Client: The target is an invasion associated locus B family protein from Frigidibacter; the stretch shown may be one domain of it.
Target sequence: MPVIPTTLRAAILILACSTAAPAQEAADPPQPQPPLWIIACSNETDPDELLCEVSQSIVMTAQNGQSQRVATLSFARAAGQADTQAFLALPLEVSLTEQAQIAVDGTERATFAWQSCDSSSCYATADVDEAWMAAMRAGTEMTAQFKARDQRDVSFAFQLRDFLRTEQMLP
Starting design, a nanobody, with residues counted straight along each chain: QVQLAESGGGLVQPGGSLRLSCSASGGTSNILVMGWYRQAPGKQRELVASIWLFLGGDTNYADSVKGRFTISRDNVEKRVYLEMNNLKPEDTAVYYCNAEDLDDSYWGQGTQVTVSS
The structures are computed, and each change in binding is a shift in how a structure prediction model scores the variant's interface, not a laboratory measurement.
The first mutant carries two substitutions in CDR3, Asp101→Tyr and Leu102→Arg. How does it compare with the starting design?

Consultant: It is much less likely to bind, by the model, so the starting design remains the working design. There, Leu102 lies against a greasy patch of the target made by Ile58, Met60 and Phe156, while Asp101 only grazes Met60. For the mutant, the model settles on no trustworthy placement, so its new contacts can't be read. A charged Arg102 probably suits that greasy patch badly, though the pair doesn't show how much Tyr101 matters.

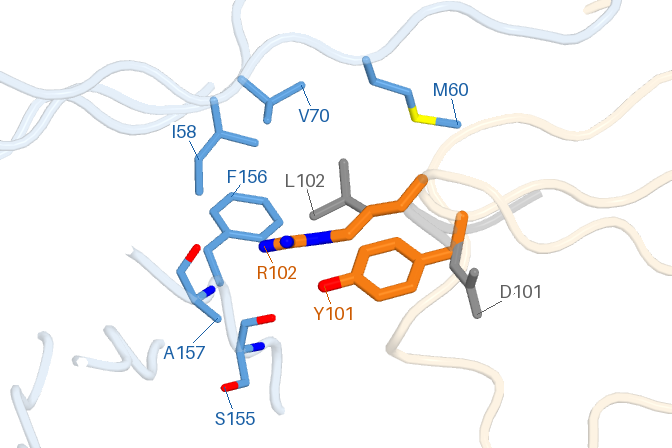
Asp101→Tyr and Leu102→Arg beside target residues Ile58, Met60 and Phe156, with the old side chains gray, the new ones orange and the target's residues blue. Throughout, dashed lines are the polar contacts of just the one model drawn; the description keeps to bonds found in a majority of the models.

Client: Next come two substitutions in CDR2, Trp52→Tyr and Phe54→Leu. What happens to the prediction?

Consultant: Computed binding hardly moves, and the working design stays as it is. Trp52 packs on the target's Met60, Ala62 and Gln68 and hydrogen-bonds to Gln66; Tyr52 makes only light contact in that area. Phe54 covers Pro91, Glu93, Phe146, Ala148 and Arg152, of which Leu54 keeps Pro91 and Glu93. Elsewhere, the binder's Tyr37 gains packing on Gln63, and Ser29 loses its side-chain hydrogen bond to the backbone of Asp153. With so much contact given up, the level result isn't explained by the contacts, and the pair can't say what each substitution does.

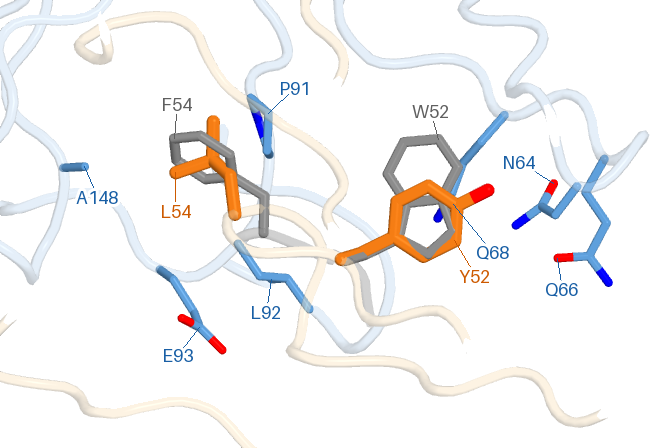
Trp52→Tyr and Phe54→Leu, drawn with target residues Gln66, Gln68, Pro91 and Glu93.

Client: What about Phe54→Leu alone, with Trp52 left in place?

Consultant: This mutant is a better predicted binder, and it becomes the working design. Leu54 gives up Phe54's packing on the target's Pro91, Phe146 and Ala148. It still packs on Glu93 and Arg152, adds Val154, and forms a backbone-to-backbone hydrogen bond with Leu92. Around it, Leu32 now packs on Val70, and Trp52 adds packing on Gln66. The smaller side chain may let this loop settle closer to the target. Since the substitution helps alone but not alongside Trp52→Tyr, the larger Trp52 is probably worth keeping.

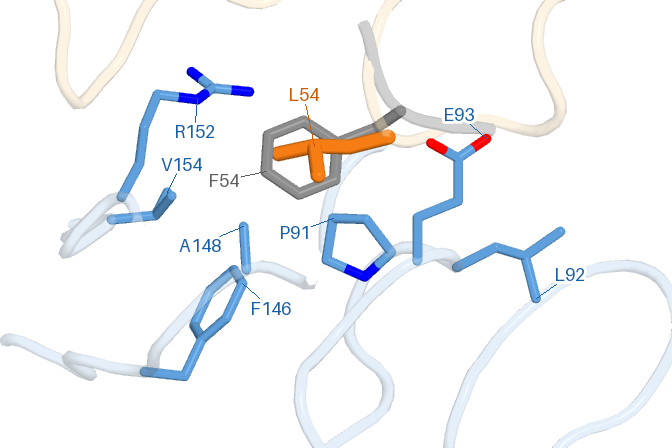
Phe54→Leu, with target residues Leu92, Glu93, Arg152 and Val154 among those drawn.

Client: Moving to CDR1, how does Thr28→Ile fare on that design?

Consultant: Its predicted binding is about level, so it isn't carried forward. The backbone of residue 28 hydrogen-bonds to the target's Arg152 with either side chain, and Ile28 adds packing on that same arginine. Ser105 also gains a hydrogen bond to Gln63, while Tyr37 loses its bond to the backbone of Asn64. A greasy side chain probably earns little from resting on a charged one.

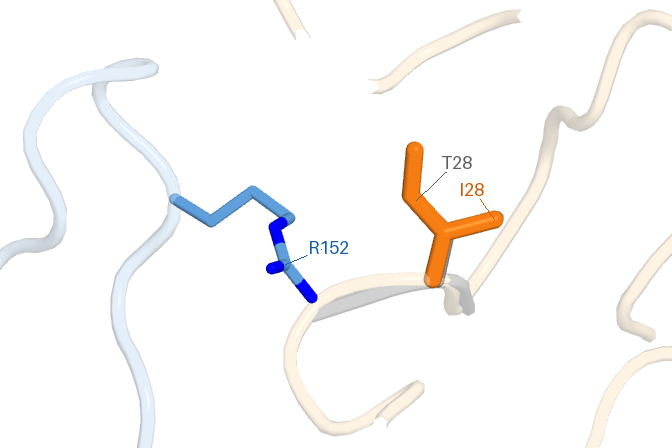
Thr28→Ile, drawn with the target's Arg152.

Client: The next mutant has Ser50→Gln and Gly56→Glu, both in CDR2. Does the model prefer it?

Consultant: It shows no real preference, and the working design is unchanged. Gln50 keeps the hydrogen bond that Ser50 makes to the target's Asn64. Gly56 has only slight contact with Leu92 and Glu93, whereas Glu56 packs on Leu92 and bonds to Glu93 through its backbone. Against those gains, Trp52 loses its hydrogen bond to Gln66, and Arg73 comes near the like-charged Arg152. Placing an acid at 56, close to the target's own Glu93, may also cancel some of the benefit.

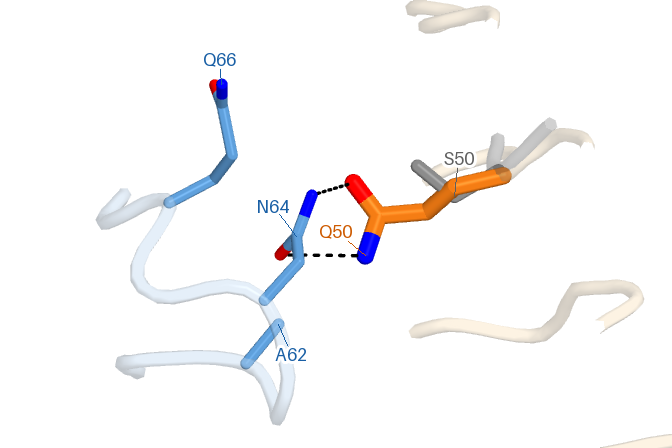
Ser50→Gln beside target residues Asn64, Gln66 and Ala62.

Client: Ser29→Leu, in CDR1, is a single substitution. What is its outcome?

Consultant: It is a poorer predicted binder, and Ser29 stays. In the working design, this serine bonds to the target twice: its backbone to Arg152, and its side chain to the backbone of Asp153. Leu29 keeps only the first. Neighbouring Thr28 also loses its backbone bond to Arg152, and Leu54 its packing on Glu93. Leucine's side chain can't hydrogen-bond, which probably accounts for part of the drop.

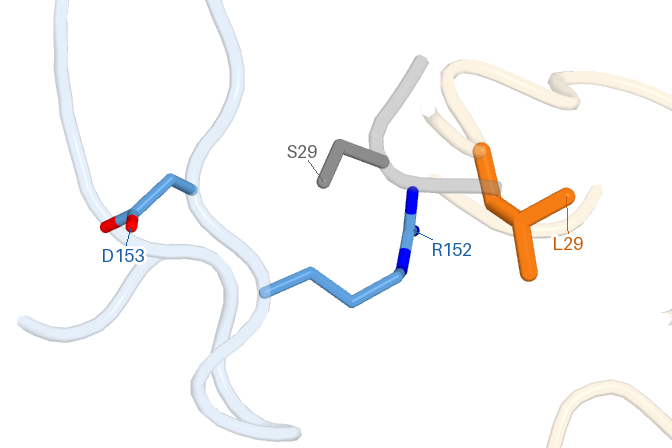
Ser29→Leu, with target residues Arg152 and Asp153.

Client: Now a pair split between loops: Asp58→Glu in CDR2 and Leu102→Lys in CDR3. What does the model make of it?

Consultant: The pair is computed to be strongly unfavorable, and it is dropped. Asp58 hydrogen-bonds to the target's Gln68 in the working design, and Leu102 packs on Ile58, Met60 and Phe156. The mutant gets no dependable placement, so what replaces those contacts is unknown. Glu58 keeps the charge of Asp58, so the likelier problem is a charged Lys102 facing a greasy patch, as with Arg102 earlier. Neither mutant tests position 102 alone, however.

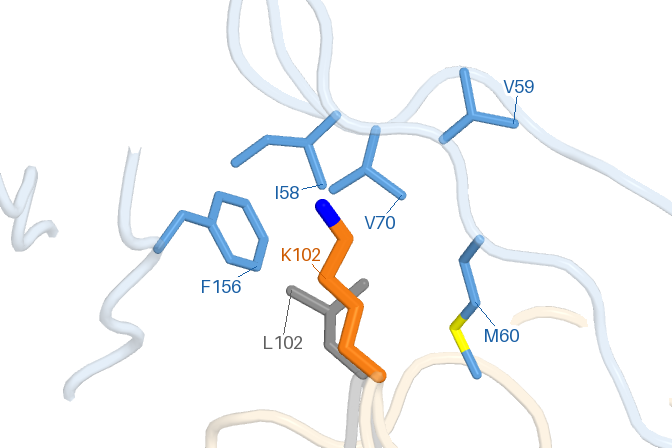
Leu102→Lys near target residues Ile58, Met60, Val70 and Phe156.

Client: Two aromatic substitutions follow, Asn30→Phe in CDR1 and Trp52→Phe in CDR2. Where does computed binding go?

Consultant: It goes down a long way, and the working design holds. Phe30 gains broad packing on the target's Pro91, Glu93, Val94, Phe146, Ala148 and Val154, but gives up the bond from Asn30's side chain to the backbone of Ser155. Phe52 packs on Gln66, Ser67 and Gln68, and loses Met60, Ala62 and the hydrogen bond to Gln66. Thr28 and Ile31 lose their backbone bonds to Arg152, and Ser29 its side-chain bond to Asp153; Ser105 gains one to Gln63. The added greasy contact probably doesn't repay so many lost polar ones, though the two substitutions can't be separated.

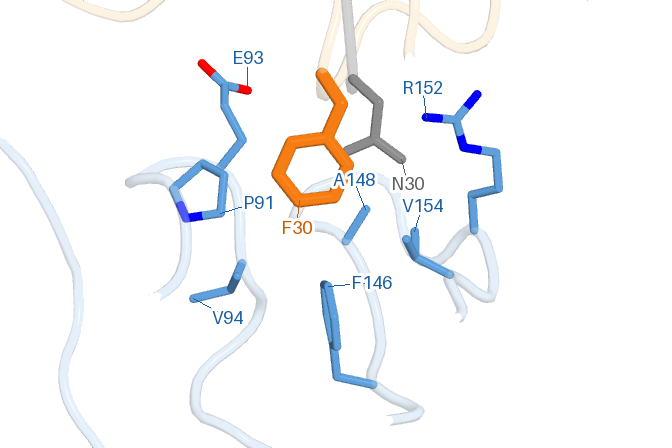
Asn30→Phe, with target residues Pro91, Phe146, Ala148 and Val154 among those drawn.

Client: Asp104→Gly sits in CDR3. Does it change the prediction?

Consultant: Barely, if at all, and the working design keeps Asp104. Neither residue has a lasting contact with the target. That absence probably explains the flat result: removing a charge that meets nothing costs little here.

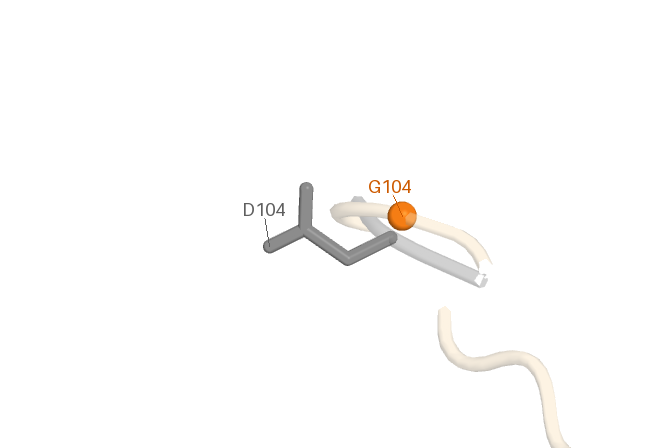
Asp104→Gly in CDR3, with no target residue close enough to be drawn.

Client: The following mutant combines Leu32→Ile in CDR1 with Glu100→Leu in CDR3. How does it do?

Consultant: It is far less likely to bind, by the model, and isn't adopted. Leu32 packs on the target's Met60, Val70 and Phe156. Glu100 packs on Ala62 and Gln63, and its side chain hydrogen-bonds to the backbone of Gln63. The mutant's placement is too uncertain to compare contacts. Leu100 has no polar group in its side chain to make that bond, which may matter, but the pair leaves the blame open.

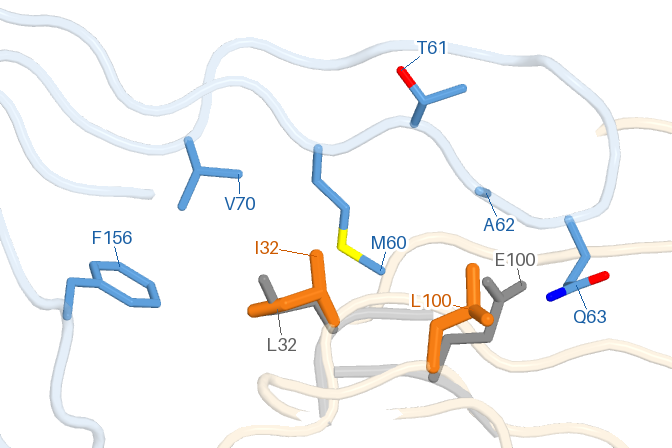
Leu32→Ile and Glu100→Leu, drawn with target residues Met60, Ala62, Gln63 and Phe156.

Client: Back in CDR1, what of Ser29→Trp together with Ile31→Val?

Consultant: That mutant is a poorer predicted binder, so both original residues remain. Trp29 packs on the target's Arg152 but loses both of Ser29's hydrogen bonds. Val31 merely brushes Arg152, where Ile31 bonds to it through its backbone. Thr28 loses its own backbone bond to Arg152, Tyr37 its bond to Asn64, and Leu54 its packing on Glu93; one new bond, from Ser105 to Gln63, doesn't offset this. Trp29's bulk may disturb the loop's bonding, although Val31 could share the responsibility.

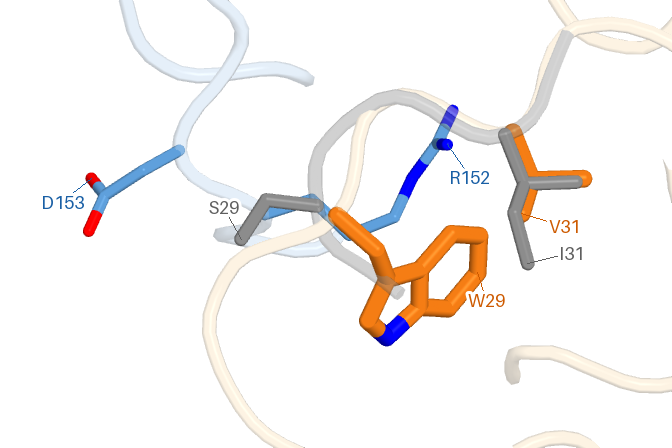
Ser29→Trp and Ile31→Val beside target residues Arg152 and Asp153.

Client: Position 50 comes up again, this time as Ser50→Ala alone. What is the result?

Consultant: Computed binding is essentially unchanged, and Ser50 is kept. Ala50 loses the hydrogen bond to the target's Asn64 and scarcely meets that residue. Meanwhile, Val33 in CDR1 begins to pack on Met60 and Ala62. That extra greasy contact may make up for the lost bond.

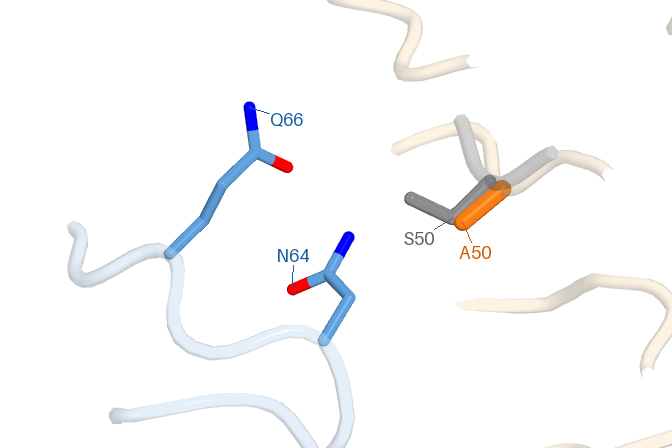
Ser50→Ala, with target residues Asn64 and Gln66.

Client: Next, Leu54→Ser in CDR2 and Leu102→Arg in CDR3 are made together. What does the model predict?

Consultant: A steep fall in binding, leaving the working design in place. Ser54 hydrogen-bonds to the target's Gln68 and packs on Pro91, but loses Leu54's backbone bond to Leu92 and its packing on Glu93, Arg152 and Val154. Arg102 holds on to Ile58 alone, without Met60 or Phe156. Asn98 and Ser105 gain hydrogen bonds to Gln63, while Tyr37 loses its bond to Asn64. Both substitutions replace a greasy side chain with a polar or charged one, a likely cause of the fall, but their shares can't be divided.

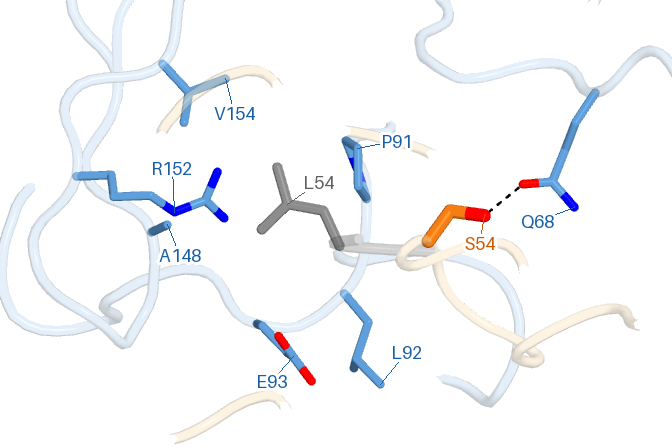
Leu54→Ser, with target residues Gln68, Pro91, Leu92 and Arg152 among those drawn.

Client: Two more CDR2 substitutions are Leu55→Phe and Asp58→Lys. How does that pair compare?

Consultant: It is computed to be favorable, and both substitutions enter the working design. The listed contacts hardly explain why. Phe55 packs on the target's Gln68, Val70 and Pro91, just as Leu55 does, and Lys58 hydrogen-bonds to Gln68, just as Asp58 does. Ser29 even loses its side-chain bond to Asp153, so that bond isn't indispensable. A larger aromatic side chain may cover Val70 and Pro91 better, but the pair doesn't show which substitution helps.

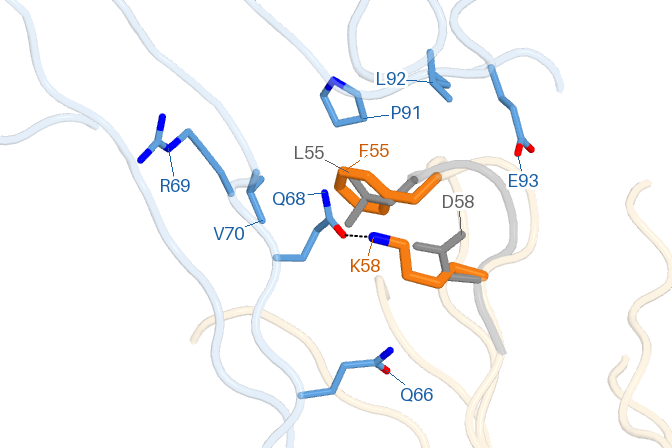
Leu55→Phe and Asp58→Lys, drawn with target residues Gln68, Val70 and Pro91.

Client: On that design, Met34→Glu in CDR1 is paired with Ser105→Ala in CDR3. Is the mutant more likely to bind?

Consultant: Yes, by the model, and it becomes the working design. Residue 34 has no lasting contact with the target as either Met or Glu, and residue 105 packs on Gln63 as either Ser or Ala. The visible changes are elsewhere: Leu54 gains packing on Phe146, and Arg73 trades its salt bridge with Glu93 for one with Asp150. These contacts don't settle why the prediction improves, or which substitution is responsible.

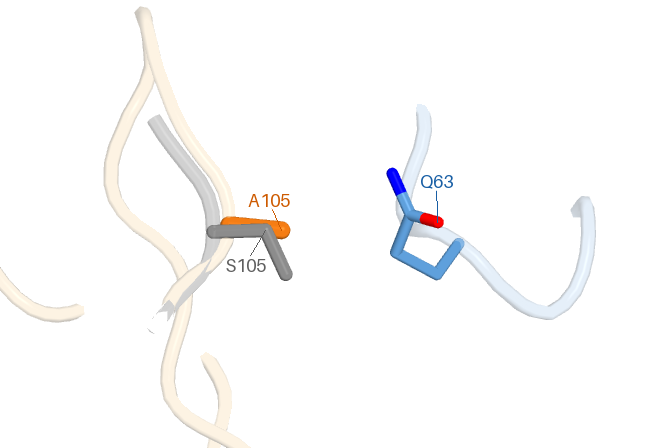
Ser105→Ala beside the target's Gln63.

Client: What follows from Leu32→Trp in CDR1 with Ala105→Thr in CDR3?

Consultant: Predicted binding drops sharply, and neither is taken up. Trp32 keeps Leu32's packing on the target's Met60, Val70 and Phe156 and adds Pro91 and Val154. Thr105, though, has only faint contact with Gln63. Leu54 gains packing on Glu93, but Leu102 loses Ile58, Tyr37 its bond to Asn64, and Gly56 its backbone bond to Glu93. Trp32 probably crowds its neighbours, so touching more of the target isn't enough, though Thr105 may add to the harm.

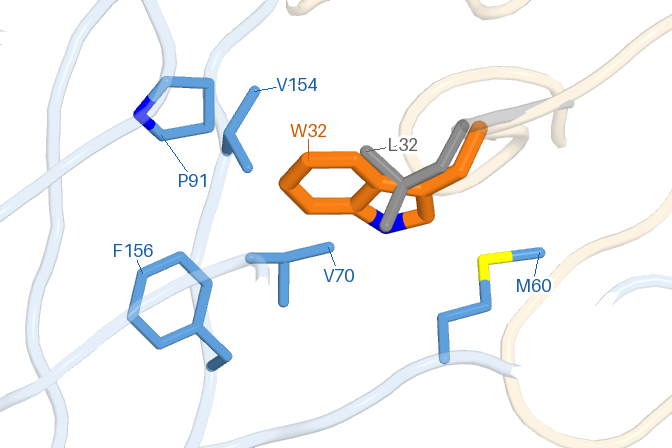
Leu32→Trp, with target residues Met60, Val70, Pro91, Val154 and Phe156.

Client: Ser29 is changed once more, now to His, as a single substitution. What does that do?

Consultant: Very little to the computed binding, so Ser29 stays. His29 keeps the backbone bond to the target's Arg152, and its side chain bonds to the backbone of Asp153, a contact Ser29 lacks in the current working design. Being polar, histidine probably suits this spot better than leucine does, but the additional bond brings no clear gain.

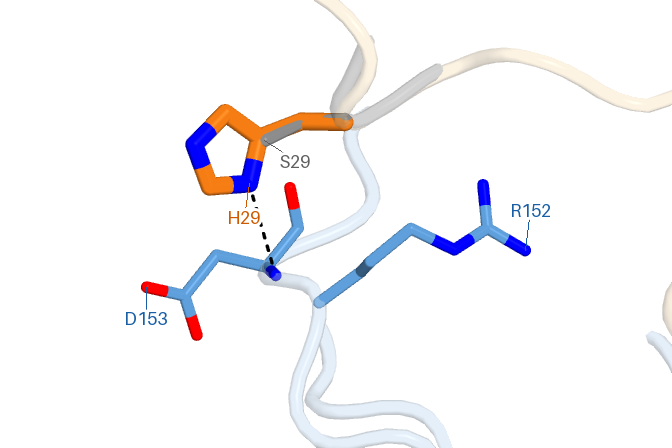
Ser29→His, drawn with target residues Arg152 and Asp153.

Client: And Leu53→Ala with Leu54→Ile, side by side in CDR2?

Consultant: The mutant is a far poorer predicted binder, and the working design stands. Residue 53 touches Arg152 only lightly, before and after. Ile54 keeps packing on the target's Pro91 but loses Phe146, Val154 and the backbone bond with Leu92. In CDR1, Leu32 loses Val70, and Val33 loses Met60 and Ala62. Isoleucine is as greasy as leucine but branches nearer the backbone, which may upset the fit here; Ala53 can't be ruled out as a contributor.

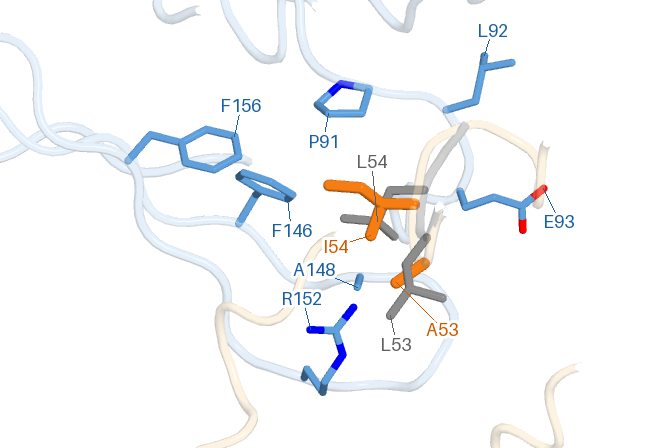
Leu53→Ala and Leu54→Ile, with target residues Pro91, Leu92, Phe146 and Arg152 among those drawn.

Client: Which design is the overall best, then?

Consultant: The one carrying Met34→Glu, Phe54→Leu, Leu55→Phe, Asp58→Lys and Ser105→Ala. It is a far better predicted binder than the starting design, and the model is confident of its interface.
Best design: QVQLAESGGGLVQPGGSLRLSCSASGGTSNILVEGWYRQAPGKQRELVASIWLLFGGKTNYADSVKGRFTISRDNVEKRVYLEMNNLKPEDTAVYYCNAEDLDDAYWGQGTQVTVSS

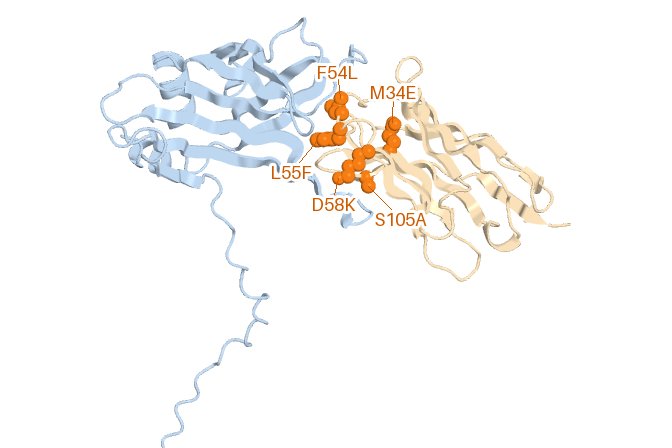
The whole complex, with the target pale blue, the binder pale orange, and the side chains that differ from the starting design shown as orange spheres.

Client: What does this target want from a binder?

Consultant: The predictions favor a greasy core with polar contacts around it. At 102, keep Leu against the target's Ile58, Met60 and Phe156; all three mutants with Arg or Lys there fall far, though each carries a second substitution. At 32, Leu also looks right, since Ile and Trp each fail in a pair.

In CDR2, Leu54 is the clearest lesson: it beats Phe when tested alone, while Ser and Ile do badly in company. Keep Trp52 over Met60, Ala62 and the glutamines, as neither Tyr nor Phe shows an advantage. Phe55 and Lys58 are favored together, as are Glu34 and Ala105, with the credit undivided in both pairs.

Around the core, position 29 accepts Ser or His, but Leu is worse and Trp is worse in a pair. Asn30 and Glu100 are best kept for their side-chain bonds to the target's backbone, though their replacements are tested only in pairs. An arginine at 73 can pair with the target's Glu93 or Asp150. Positions 28, 50 and 104 look tolerant of the changes tried.

Above all, avoid charge against the greasy patch, and don't assume that a bigger side chain with more contacts will raise predicted binding.